# Nanobody replacements against subtilisin inhibitor 1

The target was subtilisin inhibitor 1 from Triticeae.

Target sequence: MSTAKTSWPEVVGWPAAQAVTQVGTDRPDVAIEVLPSGTNVTPGFSNKRVRVFFDGTGSVEATPTVG

Starting nanobody, numbered sequentially along the chain: QVQLQESGGGLVQAGGSLRLSCAASGNIRSIFVSGWYRQAPGKERELVASIDDGGITDYADSVKGRFTISRDNAKNTVYLQMNSLKPEDTAVYYCAAAIDIGLNYAPGSVTYRFYWGQGTQVTVSS

Folding the sequences together gives this model.
């Protein structure tokens, strides 16, 4: 069922560019915020945002989720 | 307003070549990743090739050695050189890109939106 996808566990460990591509393909309606590991983020939830955290190798370090 | 416009599609004989272009216009601060996708009738859209802002490329196995993606950063344009074309390459080809348009800035992050072109038909005859 392709009701709106909210989580991308499959992209953990991917290069950030490939993860952003997957999120954007699956959810063209969201803004994708790309952040270095350990970045403090503002509190709050948005149903139109996906955060992608990358580590020092440029790889996705945690499951991107809508929020 | 960001727009992506493909060009360069057409009819070509098997074994021939085409070069697709995708120009991005509008309020563009940067492009994180660009790619070419294709969709044949009755099939799902598939990634053909991508290139990121560091120049790192990725290709679908079915096109490796035949297709080359490249960018001209000064023109915000991405290209797909398609050589040794086969009838199975027949599809509508779409460009897409993750583009920073200056929205939702936060310290230490960049926010992108993903944009799609309208597509260009490539038809490879035997």

All structures and outcomes described here were computed, and none was measured.

## G108R

G108R was predicted to be harmless, with no clear gain. The nanobody's G108, in CDR3, had only grazed target V34, L35, P36 and T39. Arginine reached T39 with a hydrogen bond, but an exposed bond may gain little over bonding to water. The starting design remained the parent.

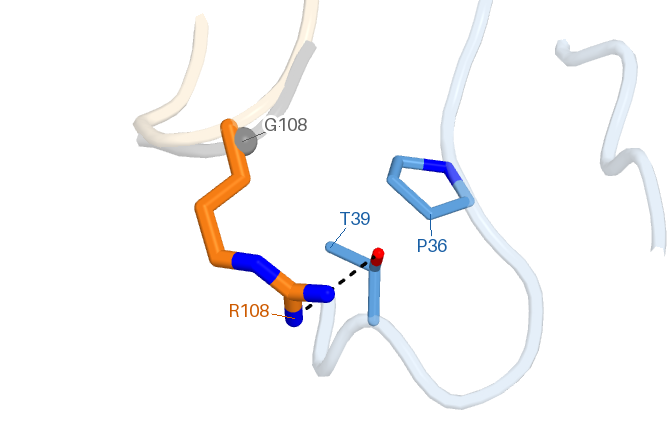
G108R near target P36 and T39, with the old side chain gray, the new one orange and target residues blue. Here and below, any dashes link polar atoms that lie close in one sampled model; the text follows the consensus of the predictions, so the two can differ.

## F32Y + D58I

This mutant was predicted to bind more tightly and became the parent. In CDR1, tyrosine kept phenylalanine's contacts with A16, A17 and V20 on the target helix and added a hydrogen bond to the A17 backbone. In CDR2, isoleucine traded aspartate's hydrogen bond to target Q18 for nonpolar contact. Binder V33 and F114 loosened from target A17 and T21, respectively. Either replacement could account for the gain.

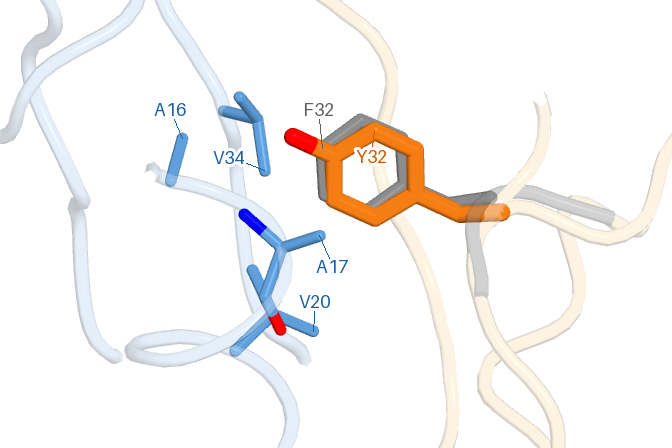
F32Y with target A16, A17, V20 and V34.

## D52I + I58G

The modelled interaction got weaker with D52I + I58G, and the parent was kept. Isoleucine at CDR2 position 52 lay against target A17 as aspartate had, while glycine at 58 gave up the contact with target Q18. That loss is a plausible cause, although D52I may also have contributed.

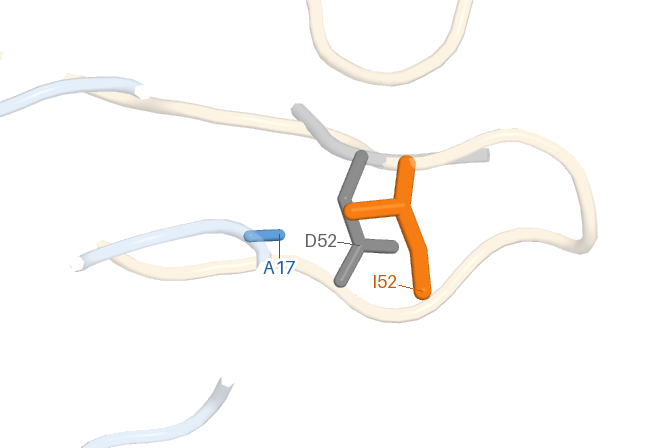
D52I beside target A17.

## G108A

G108A left predicted binding about the same and was not carried forward. Alanine merely brushed target V34, P36 and T39, while framework W116 settled against target T25. Together with the arginine result, this suggested a tolerant position at the rim of the interface.

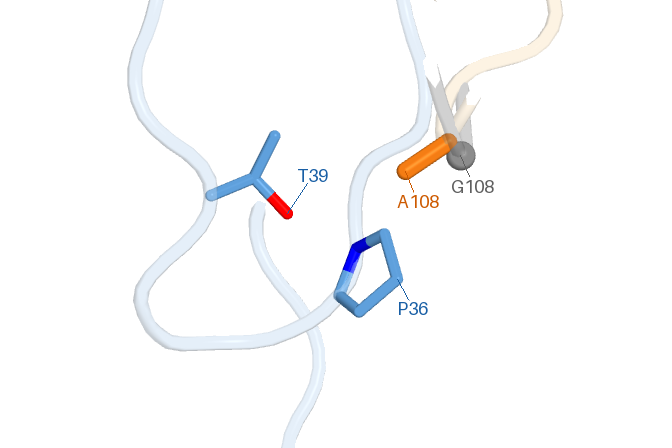
G108A near target P36 and T39.

## Y112P + F114L

This CDR3 pair was computed to be strongly unfavorable and was discarded. The mutant could not be placed reliably on the target. In the parent, Y112 made a backbone hydrogen bond with I32 of the target strand and leaned on V34, while F114 covered target G24. Proline lacks a backbone NH and suits strand pairing poorly, and leucine offers less flat surface, so either could have hurt.

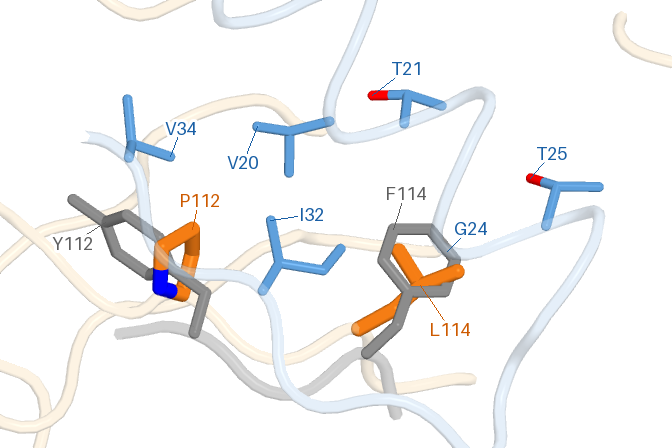
Y112P + F114L with target V20, T21, G24, T25, I32 and V34.

## Y32R

Y32R alone was predicted to be very harmful, so tyrosine stayed. No dependable binding arrangement emerged. A flexible, charged side chain is probably a poor substitute for a ring that covered the nonpolar target residues A16, A17 and V20 and bonded to the helix backbone.

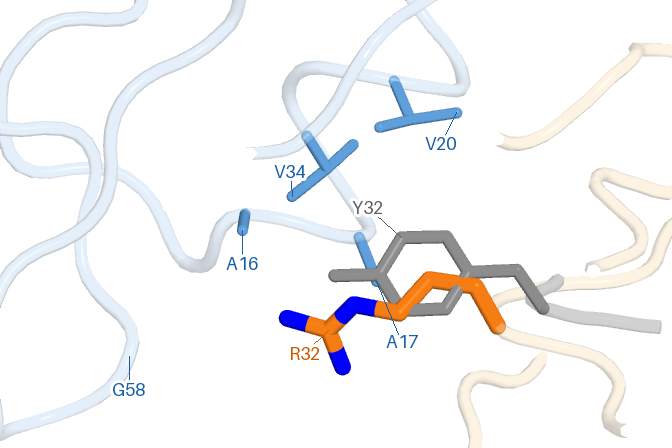
Y32R with target A16, A17, V20, V34 and G58.

## V33I + Y112D

Predicted binding became far weaker with V33I + Y112D, and neither was kept. The mutant's position on the target was uncertain. V33, in CDR1, had only skimmed target A17, V20 and T21. Aspartate at 112 replaced the ring beside hydrophobic target V34 with a charge, a likely penalty, though the larger residue at 33 may have shared the blame.

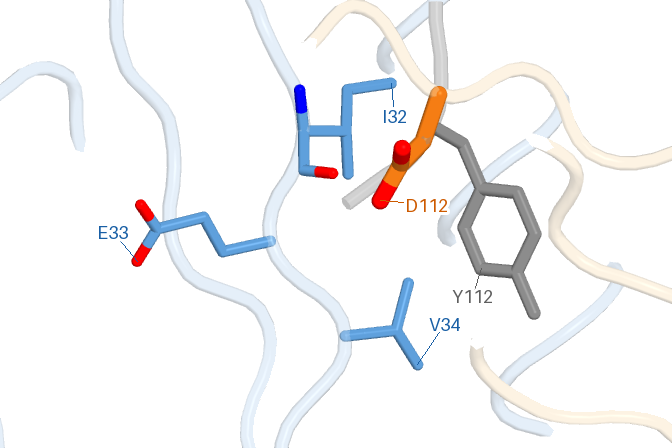
Y112D with target I32, E33 and V34.

## V110L

V110L was computed to be neutral, and the parent stood. Both residues made the same backbone hydrogen bond from CDR3 to target V34, a bond that needs no particular side chain. Contacts gained elsewhere, from binder Y32 to V34, V33 to A17 and F114 to T21, brought no clear benefit.

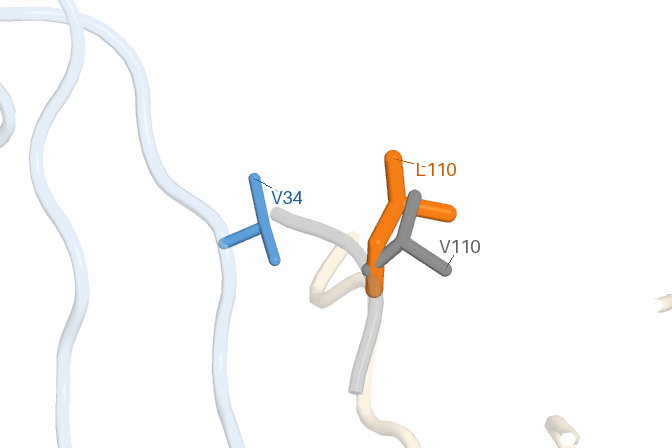
V110L beside target V34.

## S50T + Y112N

This mutant was predicted to bind much more weakly and was dropped. CDR2 position 50 went from no lasting contact to a glancing one with target T21. N112 preserved the backbone bond to target I32 but lost tyrosine's contact with V34. The peripheral gains seen with V110L recurred without rescuing it. Strand pairing alone may be insufficient at 112, although S50T was not tested separately.

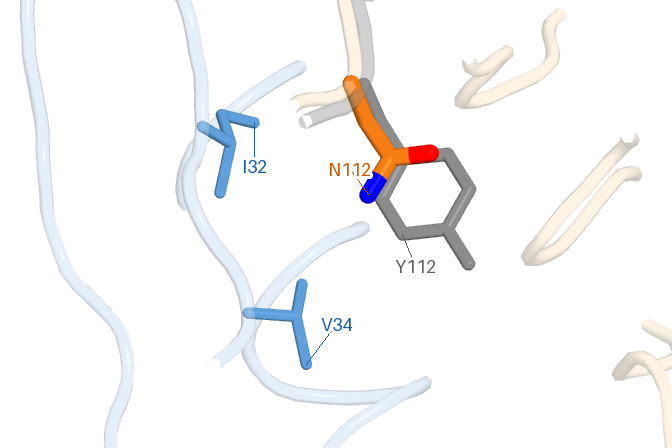
Y112N with target I32 and V34.

## Y32A + Y105L

Y32A + Y105L was computed to be highly unfavorable, leaving the parent in place. The complex could not be modelled with confidence. Alanine removed the ring and hydroxyl that had engaged the target helix, and leucine replaced a CDR3 tyrosine that had rested on target E33. Either loss might have mattered.

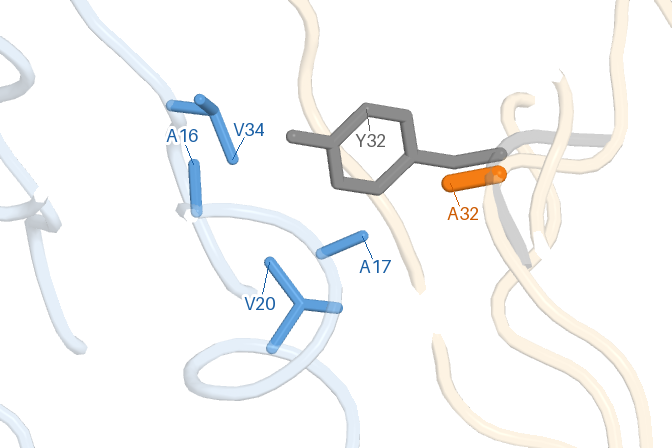
Y32A with target A16, A17, V20 and V34.

## Y32I + S50G

The modelled interaction got much weaker with this pair, which was set aside. I32 of the binder still met target A17 and V20 but lost A16 and the hydrogen bond to A17. Position 50 had no stable contact before or after, and binder F114 gained target T25. Hydrophobicity alone seemed inadequate at 32, though glycine might also have loosened CDR2.

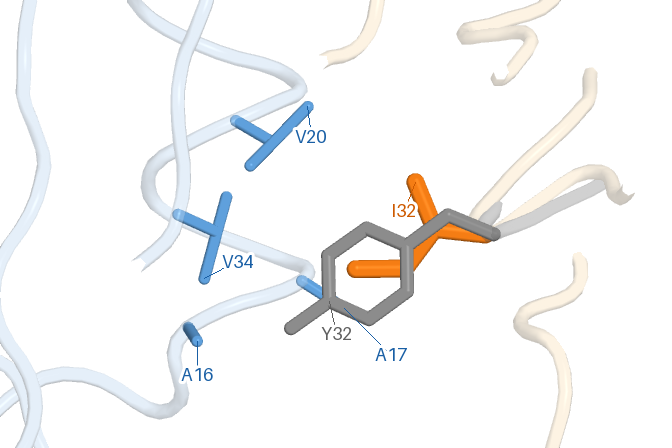
Y32I with target A16, A17, V20 and V34.

## Y32H + D52E

Y32H + D52E was predicted to be harmful and was not adopted. Histidine retained target A17 and V20 but, like isoleucine, missed A16 and the hydrogen bond. E52 touched target A17 as D52 had, and binder W116 gained T25. The smaller, more polar ring may have covered the helix less well.

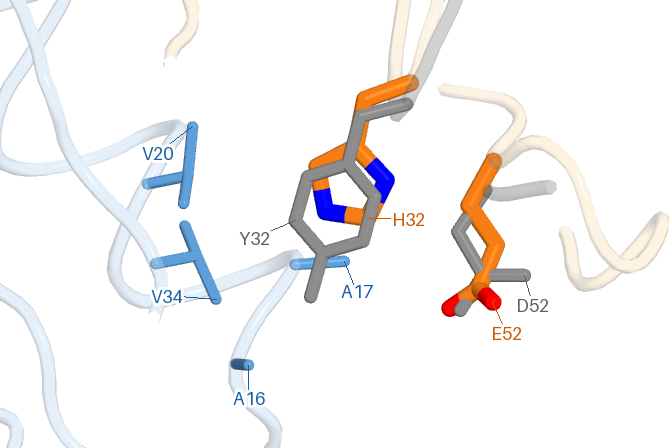
Y32H + D52E with target A16, A17, V20 and V34.

## S109Y + F114W

With S109Y + F114W the modelled interaction got stronger, and this mutant became the parent. Tyrosine extended serine's contact with target L35 to the loop residue T39. Where phenylalanine had covered only G24, tryptophan spanned target T21, G24, T25 and P28, and binder W116 also met T25. Glycine leaves an open patch on a helix that can suit a broad ring. Both CDR3 replacements added contact, so neither can take sole credit.

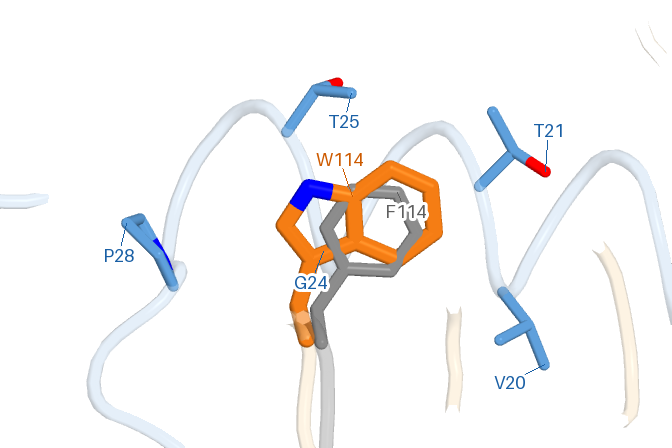
F114W with target V20, T21, G24, T25 and P28.

## Y32G + Y112F

This mutant was predicted to bind far more weakly, and the parent was retained. It found no convincing placement on the target. Glycine removed the whole side chain facing target A16, A17 and V20, while phenylalanine removed only the hydroxyl from the residue beside target I32 and V34. Y32G was the more drastic change, but their effects were not separated.

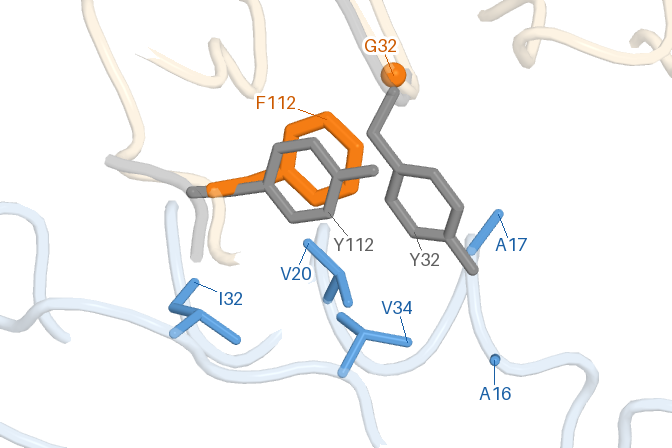
Y32G + Y112F laid onto the parent's pose, with target A16, A17, V20, I32 and V34.

## V33I + T111V

V33I + T111V was computed to be very unfavorable and was rejected. I33 pressed against target A17, and V111 in CDR3 added target A31 to threonine's contact with E33. Binder Y109 gained a hydrogen bond to the target N40 backbone, while framework Y37 and CDR3 W114 both lost target T25. Extra bulk at 33 may have shifted the nanobody, or the hydroxyl at 111 may have mattered.

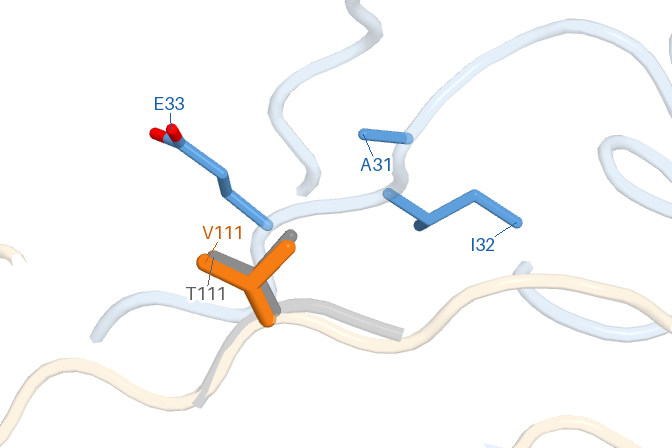
T111V with target A31, I32 and E33.

## T111S + Y112F

Predicted binding fell sharply with T111S + Y112F, so the parent was unchanged. Serine only grazed target A31, I32 and E33, where threonine had sat firmly on E33. F112 kept both the backbone bond to target I32 and the contact with V34. Threonine's branched side chain favors strand geometry, which may be relevant, but the contacts did not explain so large a loss.

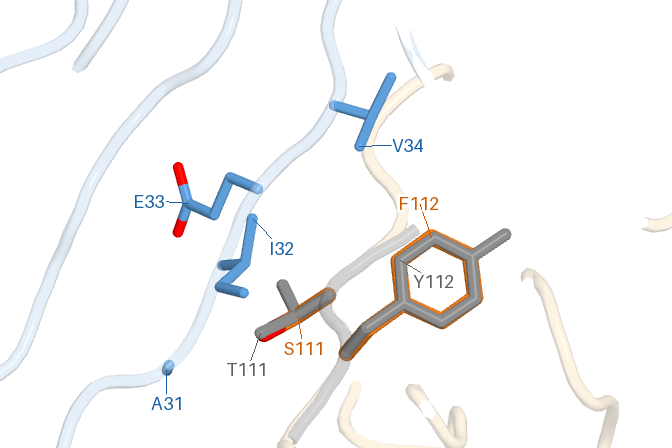
T111S + Y112F with target A31, I32, E33 and V34.

## Y109W

Y109W was predicted to be helpful and was carried forward. Tryptophan kept tyrosine's contacts with target L35 and T39, added E33 and V41, and formed a hydrogen bond to E33. Its larger ring probably bridged the target's strand and loop better, with the indole NH offering a donor to the glutamate.

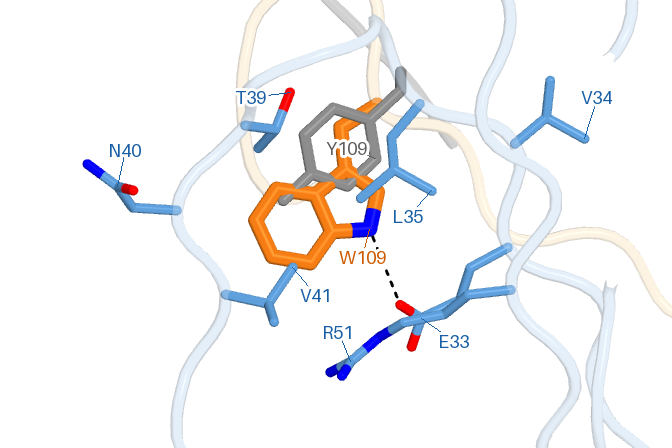
Y109W with target E33, V34, L35, T39, N40, V41 and R51.

## The resulting design

The best design carried F32Y + D58I + S109W + F114W. It was predicted to bind far more tightly than the starting nanobody, with a confidently modelled interface.

Final sequence: QVQLQESGGGLVQAGGSLRLSCAASGNIRSIYVSGWYRQAPGKERELVASIDDGGITIYADSVKGRFTISRDNAKNTVYLQMNSLKPEDTAVYYCAAAIDIGLNYAPGWVTYRWYWGQGTQVTVSS

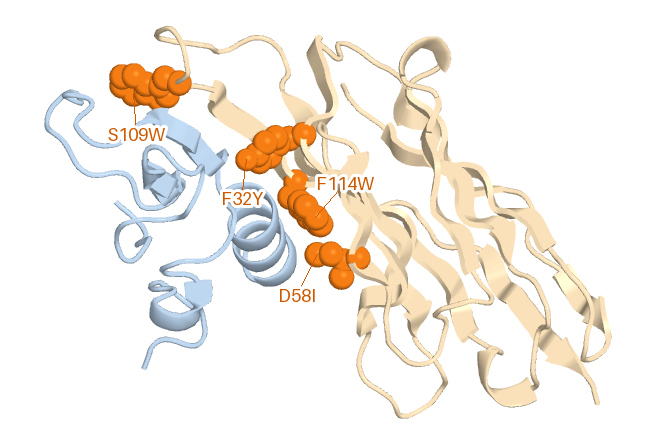
The final complex, with the target pale blue, the binder pale orange and side chains that differ from the start as orange spheres.

## What the predictions favor

The predictions favored a binder that pairs its CDR3 backbone with target I32 and V34, through positions 110 and 112, and surrounds that pairing with aromatic side chains. Tyrosine at 32 covered target A16, A17 and V20. Tryptophan at 109 spanned E33, L35, T39 and V41, and its advantage over tyrosine was shown in isolation. Tryptophan at 114 over the G24 patch and isoleucine at 58 against Q18 were favored only within paired replacements. Binder D52 on target A17, and Y37 and W116 on target T25, completed the interface.

Small, aliphatic, charged or histidine replacements for Y32 are best avoided, though only arginine was tested alone. T111 and Y112 are best retained, and V33I and I58G treated with caution, since every mutant with those changes was predicted to bind more weakly, always alongside a second replacement. Positions 108 and 110 tolerated the side chains tried but offered no predicted gain.